The target is a MarR family transcriptional regulator from Lactobacillales.

Target sequence: MDIKSNIPVLIKRVSLKFEKEANHILTEYNVTASQLKTLKFLFGHPNLTVTQHDIELFFSMTNPTVTGILQNLEKKNFIFRQQNPNDARSKVIGFTEQSLQFKTKLEQLSHQLETDLTKQLTNDEHQTLIYLLTKLLNDNDKVD

Starting nanobody, numbered sequentially along the chain: EVQLVESGGGLVQAGGSLRLSCVASGITIGNNIMAWYRQPPGNERDWVATIDGSSTHYADSVKGRFTVSRDNAKNTLYLQMNSLEPEDTATYYCWDVFFDIWGQGTLVTVSS

Every structure and binding outcome here is a computational prediction, not a measurement.

## Mutant 1: V97T

With V97T in place, predicted binding is far weaker than for the baseline, at this point the starting design. The binder's Val97, in CDR3, rests against the target's Lys40 and Phe58, whereas the mutant has no reliable pose. Threonine keeps valine's shape but swaps a methyl for a hydroxyl, which probably sits poorly among nonpolar surfaces.

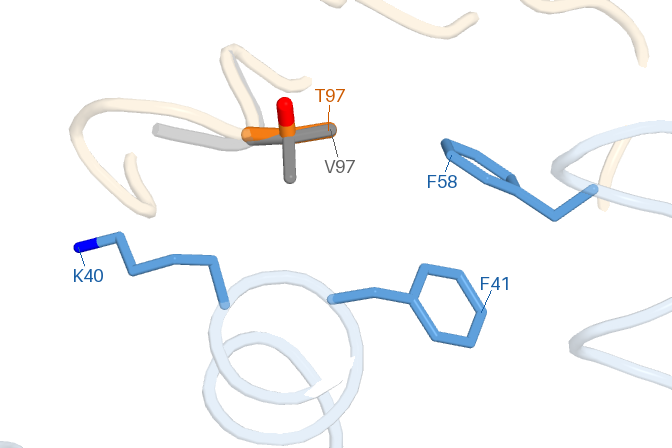
V97T overlaid on the baseline pose near Lys40, Phe41 and Phe58, with the old side chain gray, the new one orange and target residues blue. Dashes in these pictures mark polar contacts in a single prediction; only those that persist from model to model count as bonds in the text.

## Mutant 2: D52G, F98N, F99D, D100N

Consider D52G, F98N, F99D and D100N together. Predicted affinity falls far below the baseline, and no convincing complex forms. In the baseline, Asp52 in CDR2 makes a salt bridge with the target's Lys37, which glycine cannot do. In CDR3, the Phe98 backbone hydrogen-bonds to the target's Lys40, Phe99 has no stable contact, and Asp100 only grazes the target. Losing the charge pair or the aromatic rings could matter, but the effects cannot be separated.

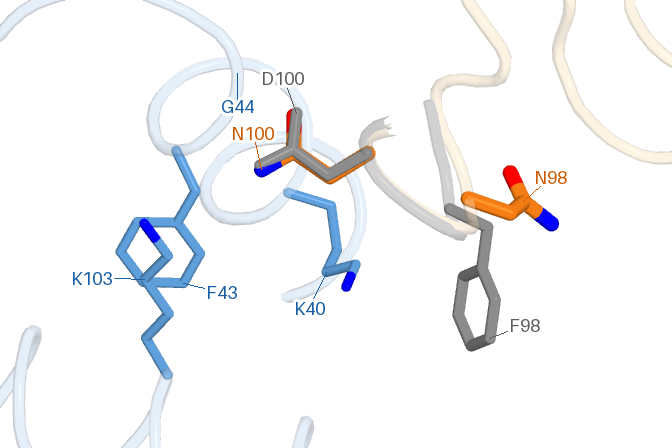
D100N and F98N overlaid on the baseline pose, with the target's Lys40, Phe43, Gly44 and Lys103.

## Mutant 3: F98T

The F98T mutant is set against the baseline, and its predicted binding is far inferior. It cannot be placed on the target with confidence. Phe98 bonds to the target's Lys40 through its backbone, which threonine also has, so that contact does not explain the loss. A small, branched side chain may shape the loop differently from a large ring.

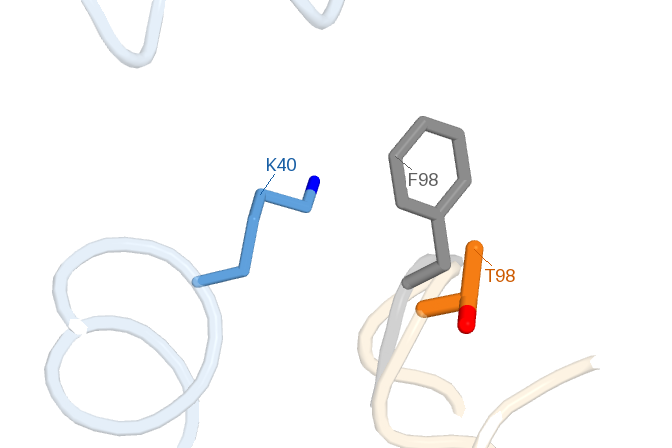
F98T overlaid on the baseline pose beside the target's Lys40.

## Mutant 4: I33E

If I33E is applied, binding is expected to drop sharply. Ile33, in CDR1, lies against the target's Lys37, Phe58 and Phe59, while the mutant finds no dependable pose. Glutamate could in principle pair with the lysine, but burying a charge beside the phenylalanines probably costs more than that would return.

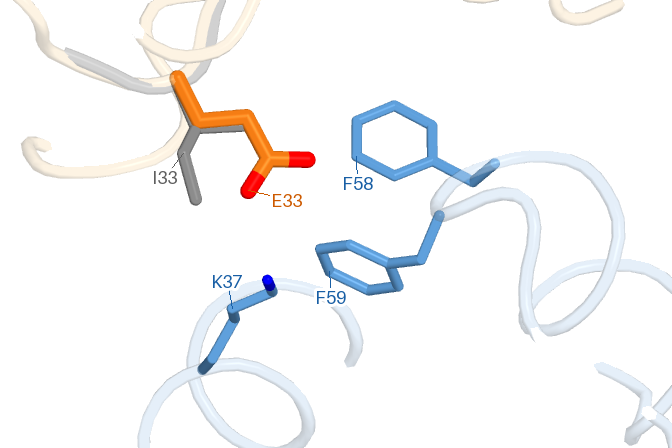
I33E overlaid on the baseline pose, with the target's Lys37, Phe58 and Phe59.

## Mutant 5: D100N

With D100N alone, modelled binding is much weaker than for the baseline, and the pose becomes uncertain. Asp100 only brushes the target's Phe43, Gly44 and Lys103, too little to account for so large a change. Its negative charge may help near the lysine or support the shape of CDR3.

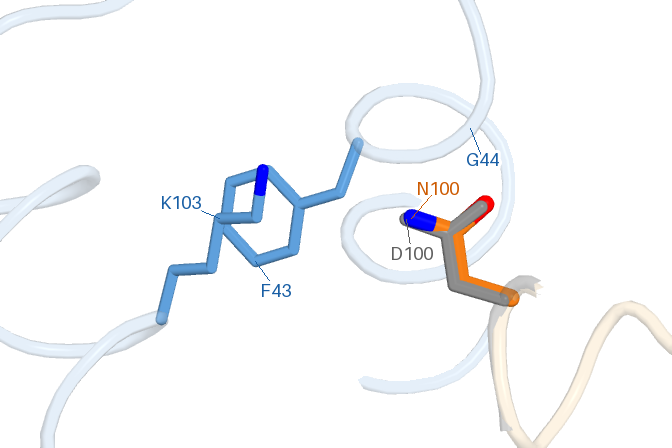
D100N overlaid on the baseline pose near the target's Phe43, Gly44 and Lys103.

## Mutant 6: T50V, W95D, F98L, D100V

Consider T50V, W95D, F98L and D100V. Predicted affinity is greatly lowered, with no credible pose. In the baseline, Thr50 in CDR2 touches the target's Phe58 and hydrogen-bonds to its backbone, a bond valine's side chain cannot make. Trp95 in CDR3 covers the target's Phe41, Gly44, His45 and Phe58, where aspartate would offer a charge and much less surface. The ring at 98 and the charge at 100 also go, so no single mutation can be blamed.

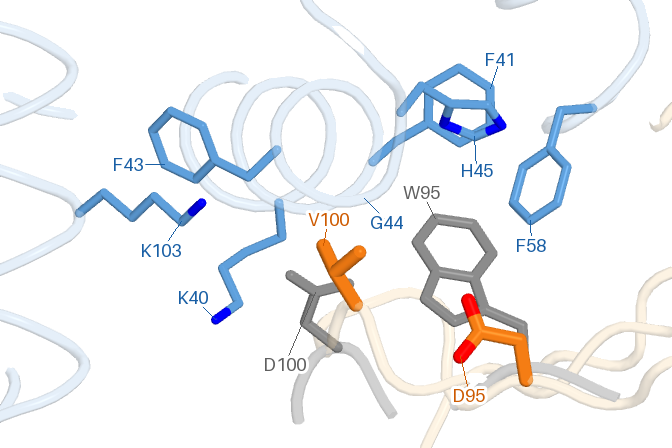
W95D and D100V overlaid on the baseline pose, with target residues including Phe41, Gly44, His45, Phe58 and Lys103.

## Mutant 7: I29L, N31S, I33V, F98W

The mutant carrying I29L, N31S, I33V and F98W is compared with the baseline, and its predicted binding is superior. Trp98 keeps the backbone hydrogen bond to the target's Lys40 and also reaches Leu36. Val33 retains isoleucine's contacts with the target's Lys37, Phe58 and Phe59, and the binder's His57 gains a hydrogen bond to the Phe59 backbone. Positions 29 and 31 in CDR1 make no lasting contact before or after.

The larger ring at 98 is a plausible contributor, though it is not tested alone. All four mutations enter the baseline.

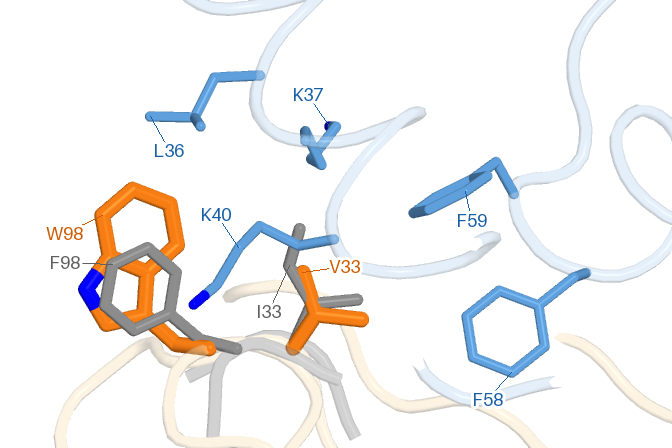
I33V and F98W with the target's Leu36, Lys37, Lys40, Phe58 and Phe59.

## Mutant 8: V97M

If V97M is applied to this new baseline, predicted binding goes up. Val97 here touches the target's Lys40, Phe41 and Phe58, and Met97 keeps the lysine and Phe41 while trading Phe58 for Phe59. The binder's Val33 loses contact with Phe59, and His57 loses its hydrogen bond there, yet the balance is favorable. A longer, flexible, nonpolar chain seems to fit among the rings, consistent with the poor showing of polar threonine. Met97 is carried forward.

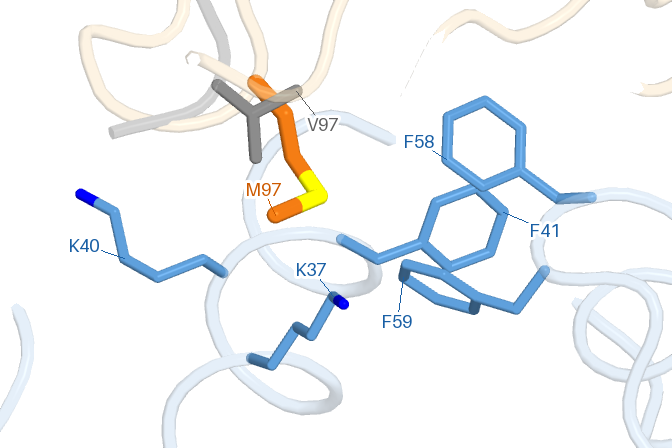
V97M with the target's Lys37, Lys40, Phe41, Phe58 and Phe59.

## Mutant 9: V33I, D52P, M97V, D100N

With V33I, D52P, M97V and D100N in place, predicted binding is far weaker than for the baseline, and no trustworthy pose emerges. Val33, on the target's Phe58, and Met97, on Lys40, Phe41 and Phe59, both revert to starting residues that previously allowed a complex. The likelier causes are Pro52, which removes the salt bridge to the target's Lys37 and constrains the backbone, and D100N, already damaging by itself in the starting design.

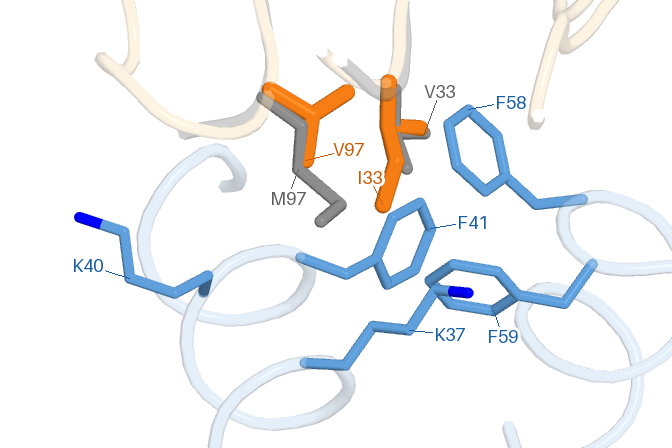
M97V and V33I overlaid on the baseline pose, with the target's Lys37, Lys40, Phe41, Phe58 and Phe59.

## Mutant 10: W95H

Consider W95H. Relative to the baseline, computed affinity is much lower. Trp95 spans the target's Phe41, Gly44, His45 and Phe58, while the histidine mutant has no well-defined placement. Histidine is aromatic but smaller and more polar, so this patch appears to need a broad hydrophobic face, which aspartate also lacks.

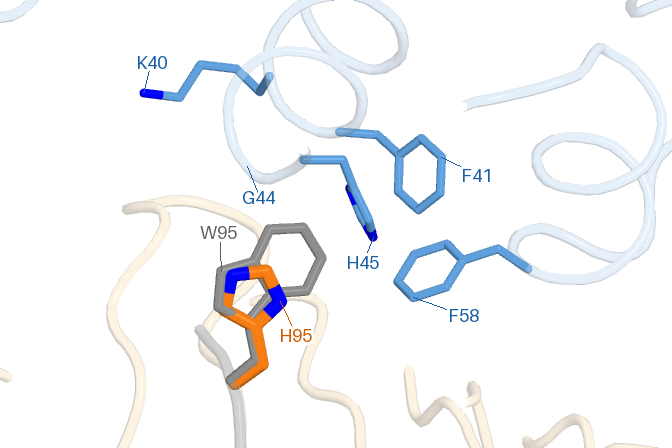
W95H overlaid on the baseline pose, with the target's Lys40, Phe41, Gly44, His45 and Phe58.

## Mutant 11: A35Y

Set against the baseline, the A35Y mutant is predicted to bind far worse. Ala35, in CDR1, meets the target's Phe58 with just a methyl group, and with tyrosine the complex cannot be modelled reliably. The added ring probably crowds the space that Phe58 occupies.

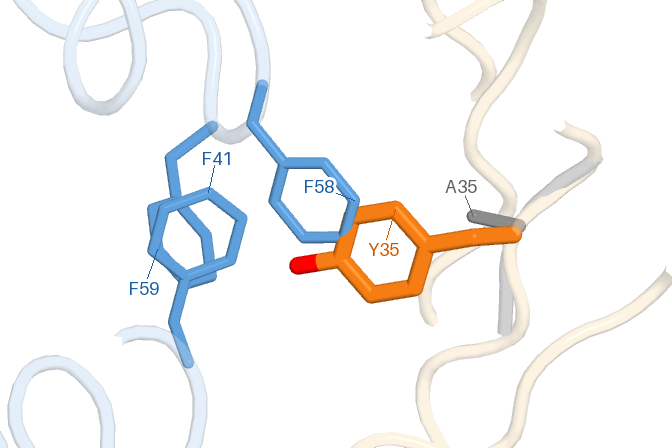
A35Y overlaid on the baseline pose near the target's Phe41, Phe58 and Phe59.

## Mutant 12: A35N, T50W, D52I, D100E

If A35N, T50W, D52I and D100E are applied, predicted binding goes down steeply. The binder adopts a different pose, in which Asn35 and Glu100 make no consistent contact. Trp50 lies on the target's His45, Val50 and Asp54, giving up threonine's hydrogen bond to Phe58. Ile52 meets the target's Phe41, Asp54, Leu57 and Phe58 instead of pairing with Lys37. The new packing apparently cannot replace the original fit, though each mutation's share is unknown.

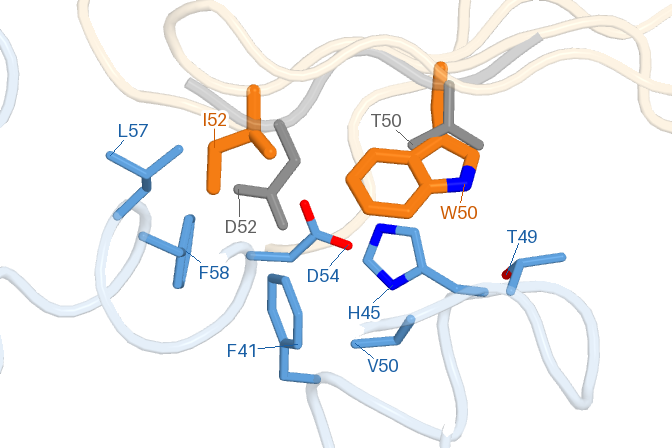
T50W and D52I with the old binder laid onto the new pose, near target residues including Phe41, His45, Val50, Asp54, Leu57 and Phe58.

## Mutant 13: D52A

With D52A in place, binding is expected to be far weaker than for the baseline. Alanine cannot form Asp52's salt bridge with the target's Lys37, and no convincing pose remains. This mutation isolates the position and suggests that the charge pair anchors the binder, in keeping with the mutants carrying glycine, proline or isoleucine there.

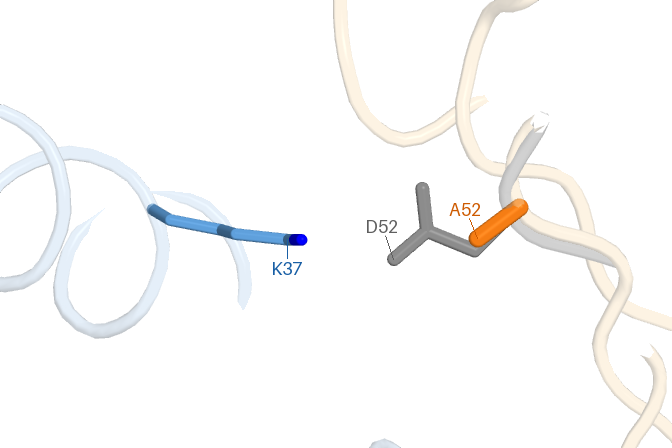
D52A overlaid on the baseline pose beside the target's Lys37.

## Mutant 14: G30L

Consider G30L. Relative to the baseline, predicted affinity is raised. Neither glycine nor leucine at this CDR1 position makes a persistent contact, but the binder's nearby Ile27 now settles against the target's Ile130. The effect is probably indirect: replacing flexible glycine may favor a loop shape that brings the isoleucines together. Leu30 joins the baseline.

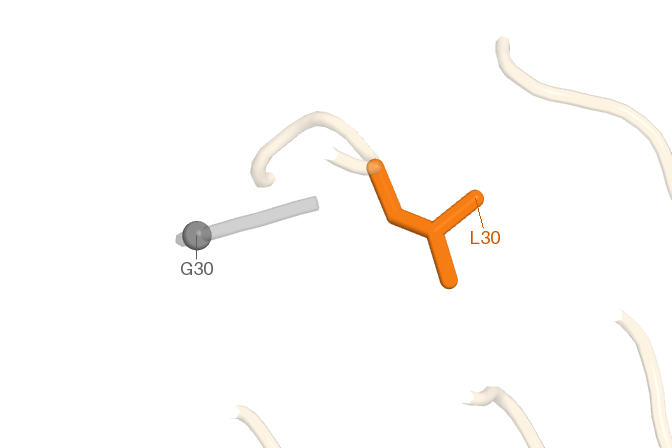
G30L with the old binder laid onto the new pose and no target residue close enough to be drawn.

## Mutant 15: I27V

The I27V mutant is weighed against the baseline, and their predicted binding is about the same. Val27 touches the target's Ile130 just as Ile27 does, suggesting that either branched nonpolar side chain serves. The baseline keeps Ile27.

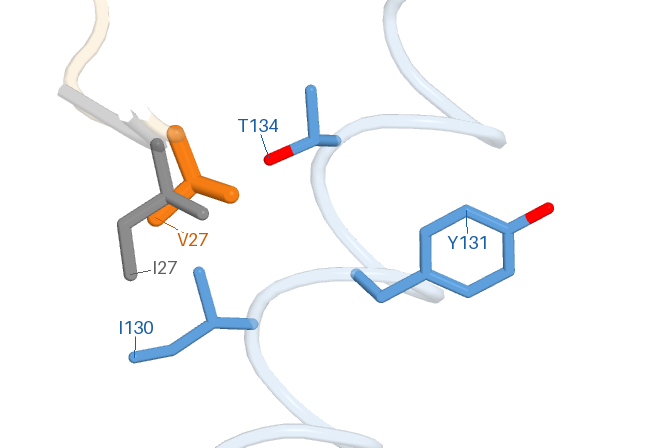
I27V with the old binder laid onto the new pose, near the target's Ile130, Tyr131 and Thr134.

## The resulting design

The best design is mutant 14, which carries I29L, G30L, N31S, I33V, V97M and F98W. It is predicted to bind far better than the starting nanobody, with moderate confidence in the modelled interface.

Final sequence: EVQLVESGGGLVQAGGSLRLSCVASGITLLSNVMAWYRQPPGNERDWVATIDGSSTHYADSVKGRFTVSRDNAKNTLYLQMNSLEPEDTATYYCWDMWFDIWGQGTLVTVSS

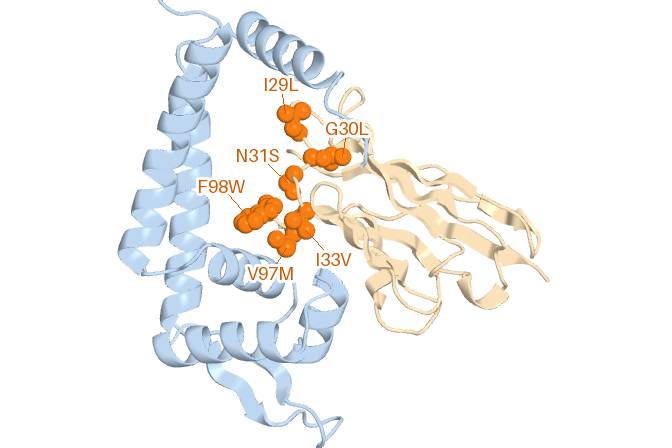
The final complex, with the target pale blue, the binder pale orange and side chains that differ from the start shown as orange spheres.

## What the target asks of a binder

The predictions favor close hydrophobic packing around the target's Phe41, Phe58 and Phe59. On the binder, this means a broad tryptophan at 95, a nonpolar residue at 97 (methionine over valine), valine or isoleucine at 33, and a small alanine at 35. Tryptophan at 98 extends the surface to the target's Leu36, Lys37 and Lys40. Isoleucine or valine at 27 meets the target's Ile130, apparently helped by leucine at 30.

Among polar contacts, the clearest preference is for the binder's Asp52 opposite the target's Lys37. The models also retain hydrogen bonds from Thr50 to the target's Phe58 backbone and from the Trp98 backbone to Lys40. The binder's framework Tyr37 bonds to His45, its Trp47 rests on Leu57 and Phe58, and its His57 on Phe59 and Ser60, though these three binder positions are never varied. Asp100 is favored despite its slight contact.

The predictions argue against polar or charged replacements at binder positions 33, 95 and 97, bulk at 35, a small side chain at 98, and removing the negative charge at 52 or 100.